Editing a minibinder against a TetR/AcrR family protein

The target is a TetR/AcrR family transcriptional regulator C-terminal domain-containing protein from Actinomycetes.

Target sequence: MATRPLLGPNSLARSEYFYAVLDRAGLEGPRVTAAVGSLTYYGKGYAATENIWRGLRHDPAQEAELRDQAQRFIDRRAAAHPALARHAQLTNGDFDGSFALGLETILDGIEARIGR

Starting binder sequence: GIDDDEPMSPEEAIERIREEMEKQMKKNRHSGGGGPRSFFAIFILLQMLKAVENGEIPMSPEDEEELLSILSKMRSEDPSLFALALSLV

Folding the sequences together gives this model.
């Protein structure tokens, strides 16, 4: 059974880089750790689903069809969960765009805390 | 810190972090993969099934059968991702 990659030596160097950059920019106190944590958990969560995906045989067309079936099922029940139906976007195939939107949300929050 | 004698603008810091995060994610990206969205599709449907089973929402027998059919196909297509989603419900 394939396993997720273990934390390598570059992960510590990446953490040090984020700490140093944010410290140099003027983020202070426990906000530095919180910011690095938020970036780390976001990146790891996104990568974990990608790594599991890469470790299995997949039919991309069948995978996309199952996401489409899920979206249609949710849409037919929109009255019960209207916000979920409106926003889930399970058929959206733009991974880089979706990653970037979440990252920008985190980065905007970090930037707002610098020098405050 | 003492180590940070050279200040950096907030804009430069954010850009450096963005570049590193995007570099790491692009290195891990693969064609045809819908991992995070496939995960959320499974996760959402499992939460709906749990809510139906707990009596928190009503669902017709026809809709419940369809939900179970979709989930069964998802489990067959990607058992490890399904197990991950199930562990979080």
């Amino acid at each position: 059974m394939a396993t997720r990659p273990l934390l390598g030596p570059n992960s510590l160097a990446r953490s040090e880089y984020f700490y140093a950059v944010l410290d140099r920019a003027g983020l202070e106190g426990p906000r530095v750790t919180a910011a690095v944590g938020s970036l780390t958990y976001y990146g790891k969560g996104y990568a974990a689903t990608e790594n599991i995906w890469r470790g299995l045989r997949h039919d991309p067309a069948q995978e996309a069809e199952l996401r489409d079936q899920a979206q249609r099922f949710i849409d037919r029940r929109a009255a019960a969960h209207p916000a979920l139906a409106r926003h889930a976007q399970l058929t959206n195939g733009d991974f880089d765009g979706s990653f970037a939107l979440g990252l920008e949300t985190i980065l905007d929050g970090i930037e707002a805390r610098i020098g405050r | 810190g003492i180590d940070d004698d050279e200040p950096m603008s907030p804009e430069e810091a954010i850009e450096r972090i963005r570049e590193e995060m995007e570099k790491q994610m692009k290195k891990n990206r693969h064609s045809g993969g819908g991992g995070p969205r496939s995960f959320f599709a499974i996760f959402i449907l499992l939460q709906m099934l749990k809510a139906v089973e707990n009596g928190e929402i009503p669902m017709s027998p026809e809709d419940e059968e369809e939900l179970l059919s979709i989930l069964s196909k998802m489990r067959s297509e990607d058992p490890s991702l399904f197990a991950l989603a199930l562990s979080l419900v």

All structures and binding outcomes here are computed predictions, not experimental measurements.

In step 1, the modelling suggests that Met48Gln/Ile70Leu is about neutral for binding. In the binder's second helix, Met48 rests against target Phe73 and Arg77, whereas the more polar glutamine only grazes them. In the third helix, leucine takes over the contacts of binder Ile70 with target Gln69 and Phe73, as might be expected of an equally large hydrophobic side chain. The starting sequence remains the working design, the one that each new variant is built on and compared with.

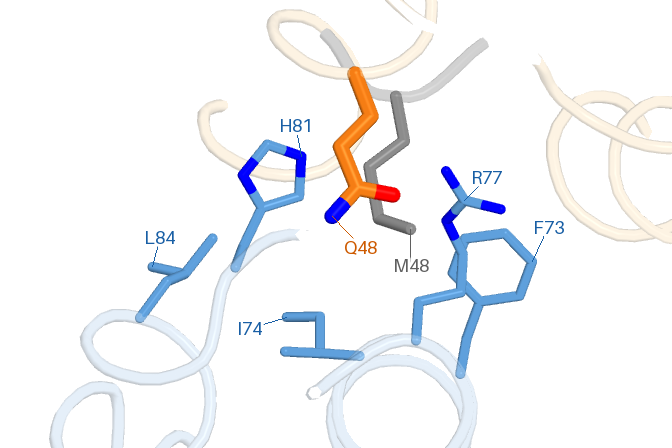
Met48Gln, with the old side chain in gray, the new one in orange, and target Phe73, Ile74, Arg77, His81 and Leu84 in blue. In every panel, a dashed line is a polar contact in that particular model; only those that persist from model to model count as bonds in the text.

In step 2, the Phe40Trp mutant looks like an improvement in predicted binding. Either ring at this second-helix position only brushes target Leu90, so direct contacts do not explain the gain. Elsewhere, target Phe95 gains binder Met25 as a partner and loses binder Arg37, among other shifts, so the larger ring may act indirectly. Trp40 enters the working design.

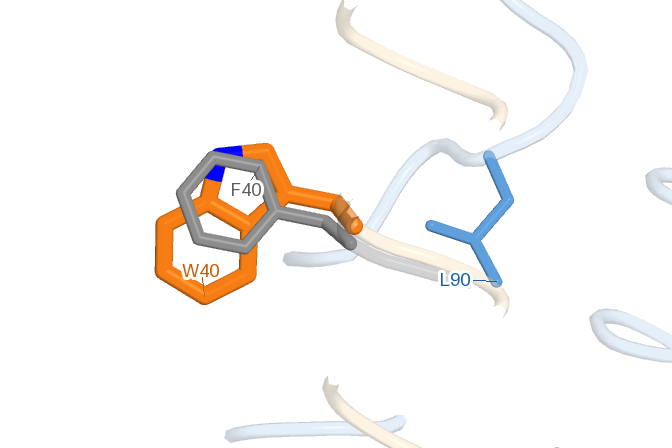
Phe40Trp beside target Leu90.

The expected effect of Ala41Leu, step 3, is that binding gets much weaker. Binder Ala41, in the second helix, sits against target Leu90. Leucine also reaches target Arg67 and Ala70, but its binder neighbours Ser38, Ile44 and Leu45 lose packing against target Glu63, Ile74 and Ala70, respectively. The branched side chain may be making its own contacts at the expense of the whole helix's fit. Ala41 stays.

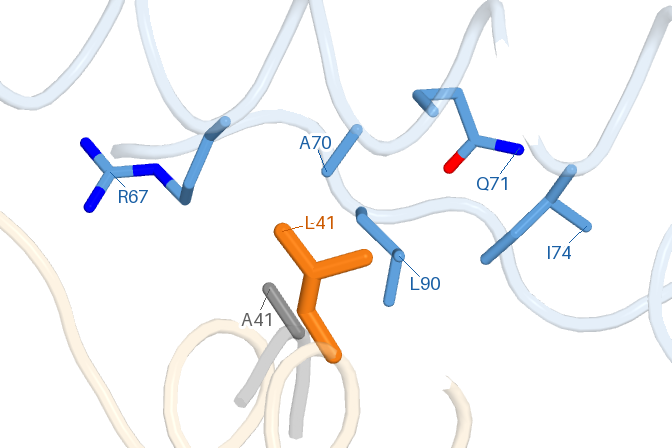
Ala41Leu with target Arg67, Ala70, Ile74 and Leu90.

For step 4, let's talk about Met8Leu. It makes little difference to predicted binding. Binder Met8, in the loop before the first helix, lies against target Arg24 and shares a backbone hydrogen bond with it. Leucine keeps both interactions and adds hydrophobic contact with target Val21 and Ala25, which evidently is not enough to matter here. The working design is unchanged.

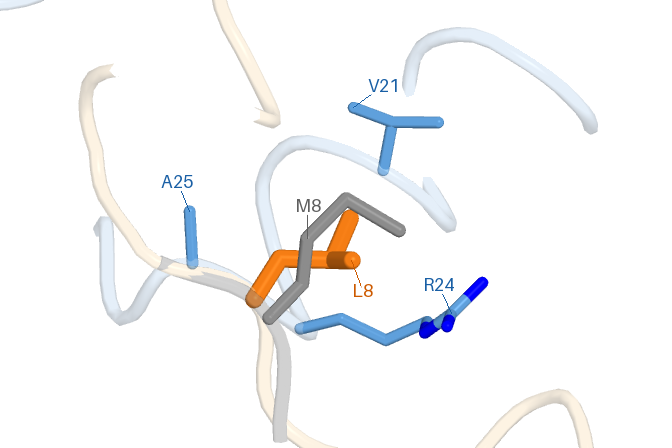
Met8Leu with target Val21, Arg24 and Ala25.

In step 5, Asp63Asn is predicted to weaken binding greatly. Asp63, in the binder's third helix, forms a salt bridge with target Arg77. Asparagine has nearly the same shape but no charge, and the variant cannot be placed reliably on the target. With no new contacts to inspect, the natural inference is that the negative charge matters. Asp63 is kept.

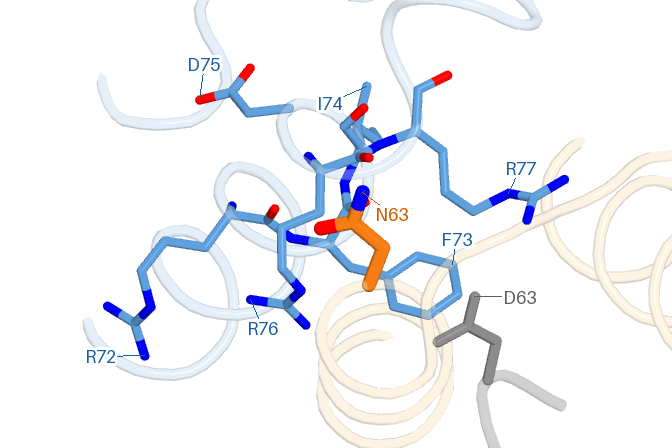
Asp63Asn, laid onto the earlier design's pose, near target Phe73, Arg76 and Arg77.

In the Glu66Asn variant of step 6, modelled recognition of the target is far poorer than in the working design. Binder Glu66, about a helical turn beyond Asp63, leans on target Phe73 and pairs with the positive charge of target Arg76. Asparagine is shorter and neutral, so it probably serves neither role well, though the modelled complex is too uncertain to show this. The edit is dropped.

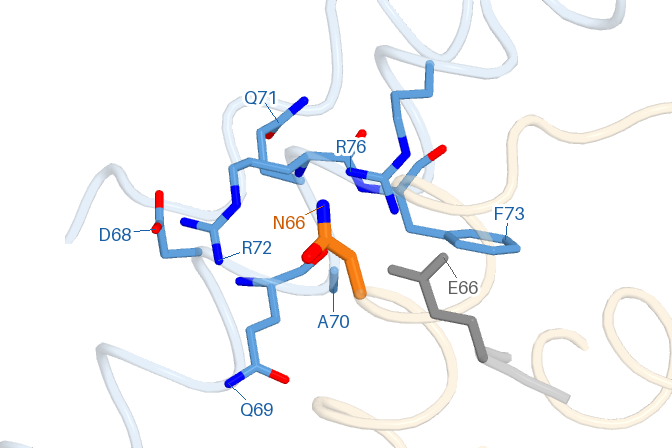
Glu66Asn, superimposed on the earlier design's pose, near target Gln69, Phe73 and Arg76.

According to the calculations for step 7, Ala13Met appears to compromise binding. Ala13, in the binder's first helix, hardly reaches target Val21 and Ala25. Methionine presses against both, as well as target Leu22, Ile110 and Glu111. However, binder Ile14 loses its contact with target Ile110, and binder Arg18 shifts from target Leu107 to Leu103. The added bulk may disturb a helix that already fits well. Ala13 stays.

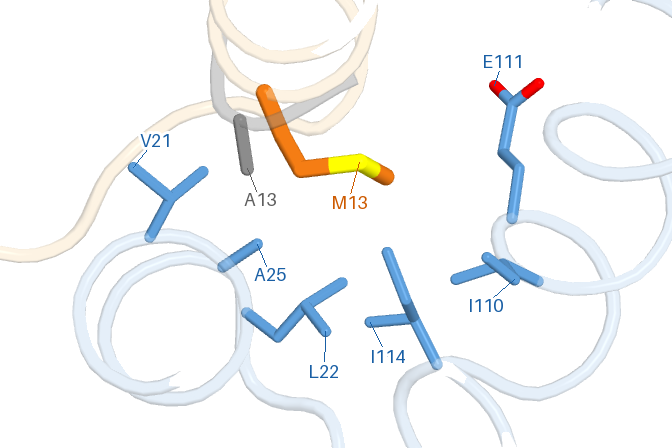
Ala13Met among target Val21, Leu22, Ala25, Ile110 and Glu111.

Step 8's Ser38Asp/Ala41Met mutant frankly looks like a wash in the predictions. In the second helix, binder Ser38 hydrogen-bonds to target Glu63, while aspartate instead forms salt bridges with target Arg54 and Arg67. Binder Met41 reaches target Arg67, Ala70 and Leu90, just as leucine does in step 3. Flexible methionine may be easier to accommodate, or the new charge pairing may offset a cost of its bulk. Neither edit is carried forward.

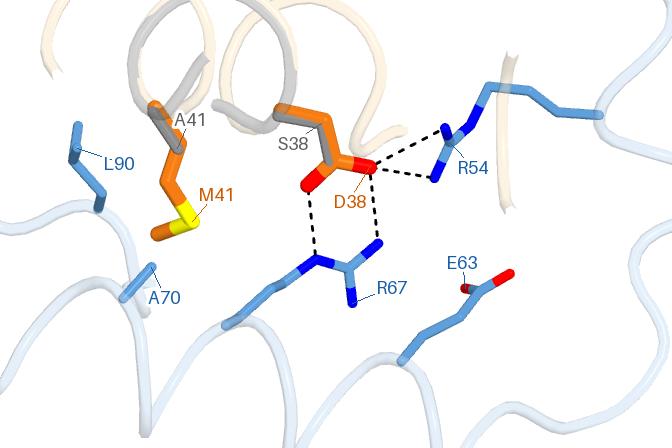
Ser38Asp/Ala41Met with target Arg54, Glu63, Arg67, Ala70 and Leu90.

The predicted effect of Glu66Val/Leu81Gln, step 9, is much weaker binding. Valine removes the charge that binder Glu66 offers target Arg76, and glutamine puts a polar group where binder Leu81, in the fourth helix, meets target Thr49. No dependable arrangement of the complex emerges. Losing the acid would fit step 6, but either edit could contribute, and both are discarded.

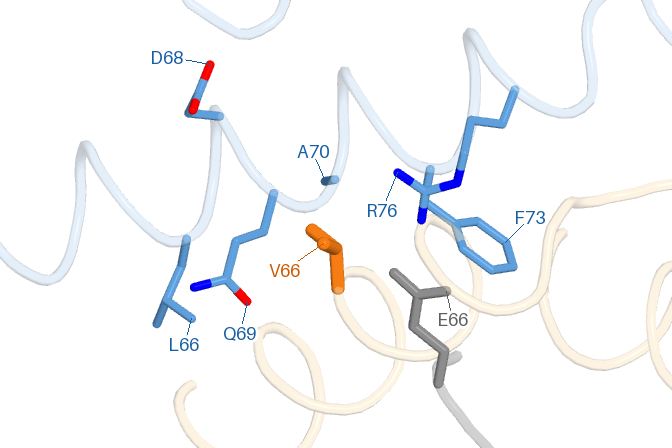
Glu66Val, laid onto the earlier design's pose, near target Gln69, Phe73 and Arg76.

For step 10, consider Gln24Glu. It leaves computed binding about where it was. Gln24, in the binder's first helix, touches and hydrogen-bonds to target Arg14, and glutamate turns this into a salt bridge. A charged group costs more to pull away from water, which may explain why the exchange gains nothing. The working design keeps Gln24.

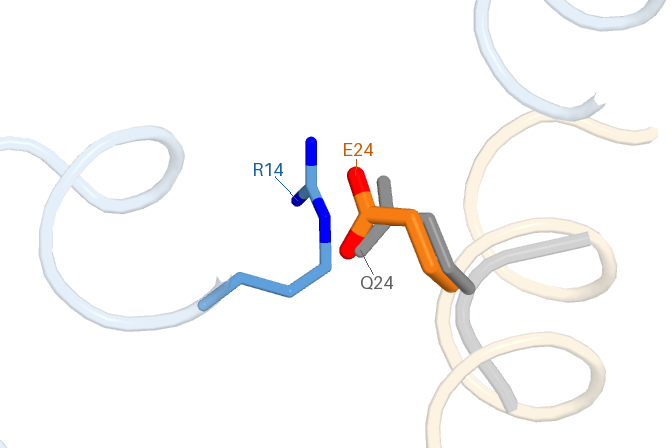
Gln24Glu beside target Arg14.

In step 11, Met8Leu/Arg29Lys is predicted to strengthen binding. Binder Leu8 again adds contact with target Val21 and Ala25. In the loop after the first helix, Lys29 preserves arginine's salt bridge to target Asp96 and its contact with target Phe95, while the backbone at binder Gly33 and Gly35 gains hydrogen bonds to target Glu50. Since Met8Leu alone is neutral, the lysine seems to make the difference, by itself or together with the leucine, perhaps by letting the loop settle. Both edits join the working design.

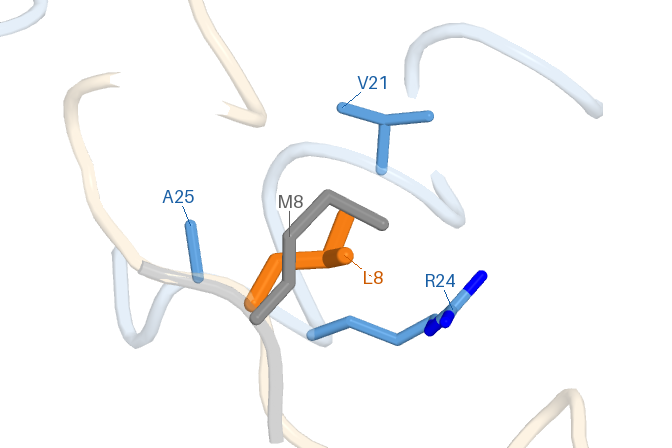
Met8Leu shown against target Val21, Arg24 and Ala25.

In step 12's Asn28Tyr/Met74Val variant, predicted recognition is far poorer than in the working design. Tyrosine still lies against target Ala47 and Asn51, but lacks the hydrogen bond that first-helix Asn28 makes to the latter. In the binder's third helix, the shorter valine still meets target Leu66. Other interactions fall away, including the hydrogen bond from binder Gln24 to target Arg14. The loss cannot be assigned to one edit, and neither is kept.

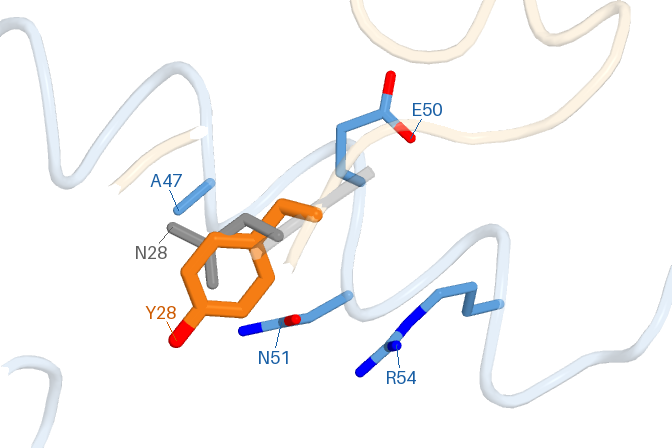
Asn28Tyr with target Ala47, Glu50, Asn51 and Arg54.

As modelled in step 13, Glu22Arg/Leu45Asn appears to compromise binding severely. First-helix Glu22 only skims target Phe99 and Leu103, whereas second-helix Leu45 nestles against target Ala70 and Ile74. A polar asparagine on that hydrophobic patch is a plausible cause, but the variant has no trustworthy bound structure, and the charge reversal could also matter. The working design stands.

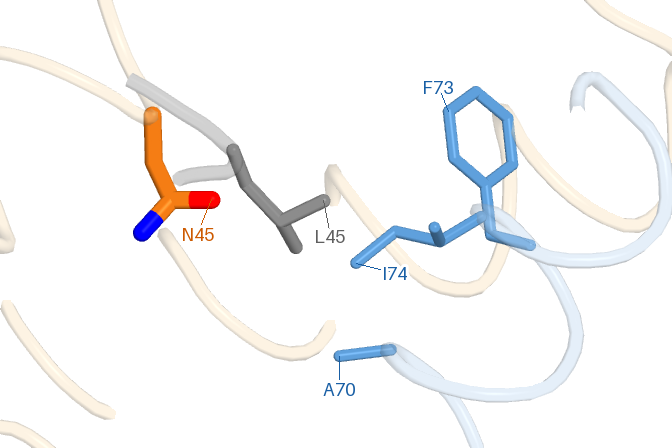
Leu45Asn, superimposed on the earlier design's pose, with target Ala70, Phe73 and Ile74.

In step 14, the Lys29Glu mutant looks like a setback for predicted binding. The binder loop loses its salt bridge with target Asp96 and its contact with target Phe95, and now holds a negative charge near that aspartate. The hydrogen bond from binder Gly33 to target Glu50 also disappears. Repulsion replacing attraction is the likely explanation, so Lys29 stays.

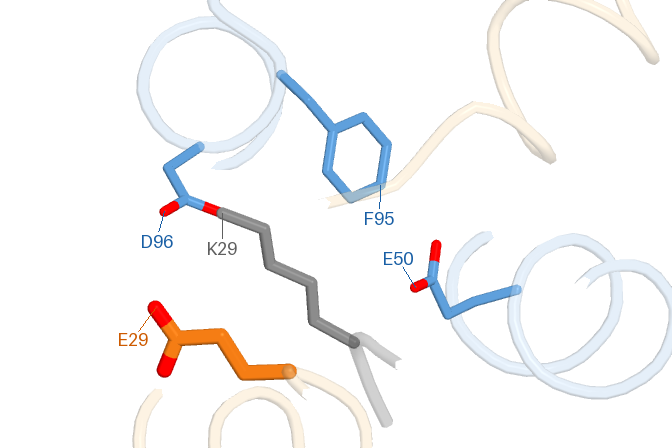
Lys29Glu with target Glu50, Phe95 and Asp96.

The expected effect of Leu67Ile, step 15, is that binding gets weaker. Both side chains touch target Phe73 from the binder's third helix. With isoleucine, though, binder Leu45 parts from target Ile74, and binder Gly33 and Gly35 lose their hydrogen bonds to target Glu50. Branching closer to the backbone may alter how the helices sit, although the local contact reveals no cause. Leu67 is retained.

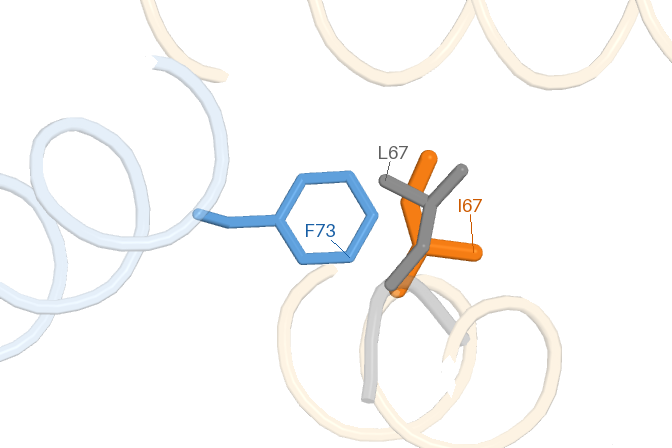
Leu67Ile beside target Phe73.

For step 16, let's look at Met48Val. It hurts predicted binding. Binder Met48 lies against target Phe73, which valine scarcely reaches, and the distant salt bridge from binder Lys29 to target Asp96 is lost too. Glutamine also makes little contact here, yet is tolerated alongside Ile70Leu in step 1. Valine's short, branched shape, which suits helices less well, may therefore matter more than the missing contact. Met48 stays.

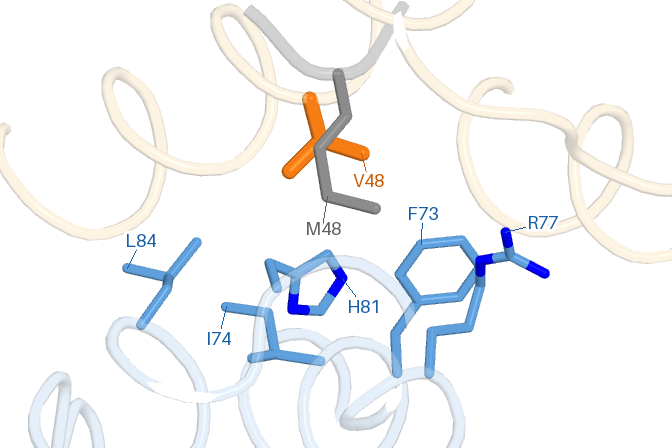
Met48Val with target Phe73, Ile74, Arg77, His81 and Leu84.

In step 17, Met74Phe is computed to strengthen binding. From the binder's third helix, methionine contacts target Leu66, and phenylalanine extends this to target Arg67. Its broad, rigid ring plausibly covers more of the leucine and of the arginine's hydrocarbon stem. Nearby, binder Asp78 gains a hydrogen bond to target His58, and binder Leu81 reaches target Ile52. Phe74 becomes part of the working design.

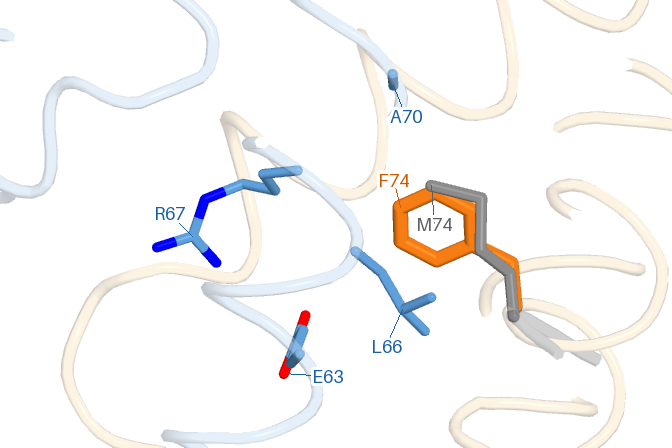
Met74Phe with target Glu63, Leu66, Arg67 and Ala70.

In the Asp78Met variant of step 18, modelled recognition is poorer than in the working design. Asp78, in the loop after the binder's third helix, hydrogen-bonds to target His58 but sits near the like charge of target Glu63. Methionine removes that repulsion and touches target Leu56 and Glu63, but gives up the hydrogen bond. Binder Ser31 and Gly32 also lose backbone bonds to target Glu50. These polar interactions seem to be worth more than the relief, and Asp78 is kept.

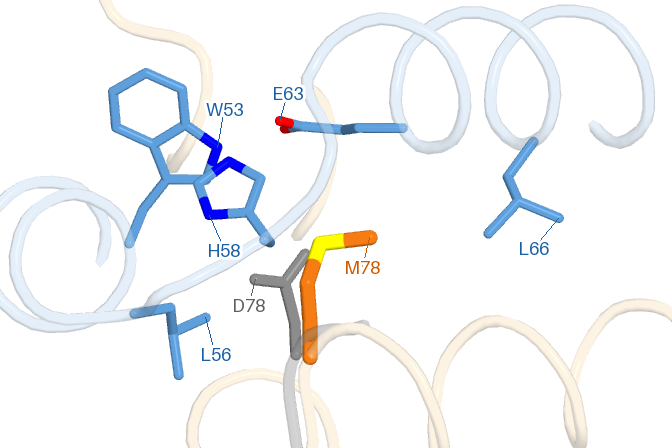
Asp78Met with target Trp53, Leu56, His58 and Glu63.

By the calculations for step 19, Asp4Trp/Ile70Ser appears to weaken binding greatly. Near the binder's N-terminus, tryptophan keeps the backbone hydrogen bond to target Arg24 and adds contact with target Ala20. In the third helix, the small, polar serine finds no lasting partner where Ile70 covers target Gln69 and Phe73. That lost packing is a reasonable suspect, though the edits are not tested apart. Neither is adopted.

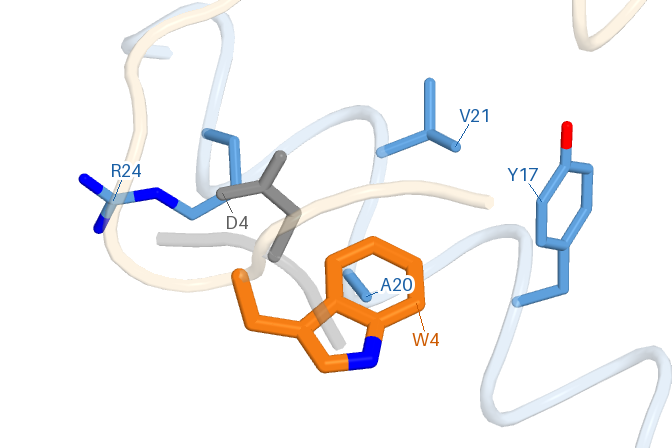
Asp4Trp with target Tyr17, Ala20, Val21 and Arg24.

The best design overall carries Met8Leu/Arg29Lys/Phe40Trp/Met74Phe. It is predicted to bind far better than the starting design, and its interface is modelled with confidence.

Final binder sequence: GIDDDEPLSPEEAIERIREEMEKQMKKNKHSGGGGPRSFWAIFILLQMLKAVENGEIPMSPEDEEELLSILSKFRSEDPSLFALALSLV

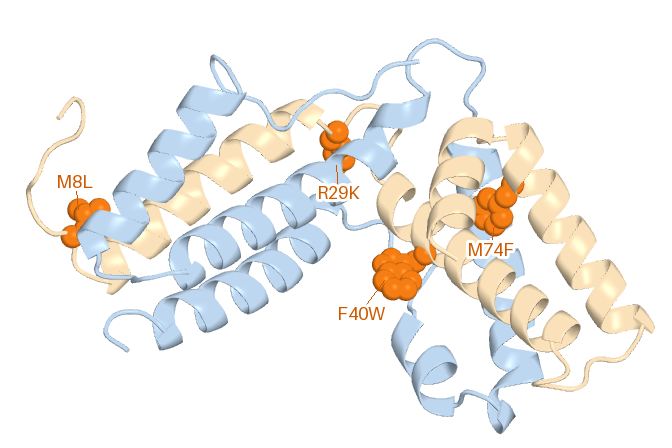
The whole final complex, with the target in pale blue, the binder in pale orange, and the side chains that differ from the start as orange spheres.

Against this target, the predictions favor hydrophobic patches bordered by well-matched polar groups. The binder's first helix lays Ile14, Ile17, Met21 and Met25 across a surface that includes target Phe18, Leu39, Phe99 and Leu107, although no step tests those binder positions. Target Phe73 anchors another patch, surrounded by binder Leu45, Met48, Leu67 and Ile70, where sizeable nonpolar side chains are the safest choice. Beside it, the models favor acids at binder positions 63 and 66, facing target Arg77 and Arg76.

Elsewhere on the binder, the predictions favor phenylalanine at 74 against target Leu66 and Arg67, tryptophan at 40 for reasons the contacts leave open, and a hydrogen-bonding side chain at 78 near target His58. Position 29 does best with a positive charge, as lysine in company with Leu8, although its salt bridge to target Asp96 does not persist in the final model. Backbone hydrogen bonds from the binder's glycine-rich stretch to target Glu50 also seem worth preserving.

The predictions argue against neutralizing binder Asp63 or Glu66, placing an acid at 29, or putting valine at 48 or isoleucine at 67. Small polar residues at 45 and 70 are suspect too, on the evidence of paired edits only. Enlarging the binder's alanines calls for similar care: methionine at 13 and leucine at 41 each touch more of the target, yet their neighbours lose contacts and predicted binding falls.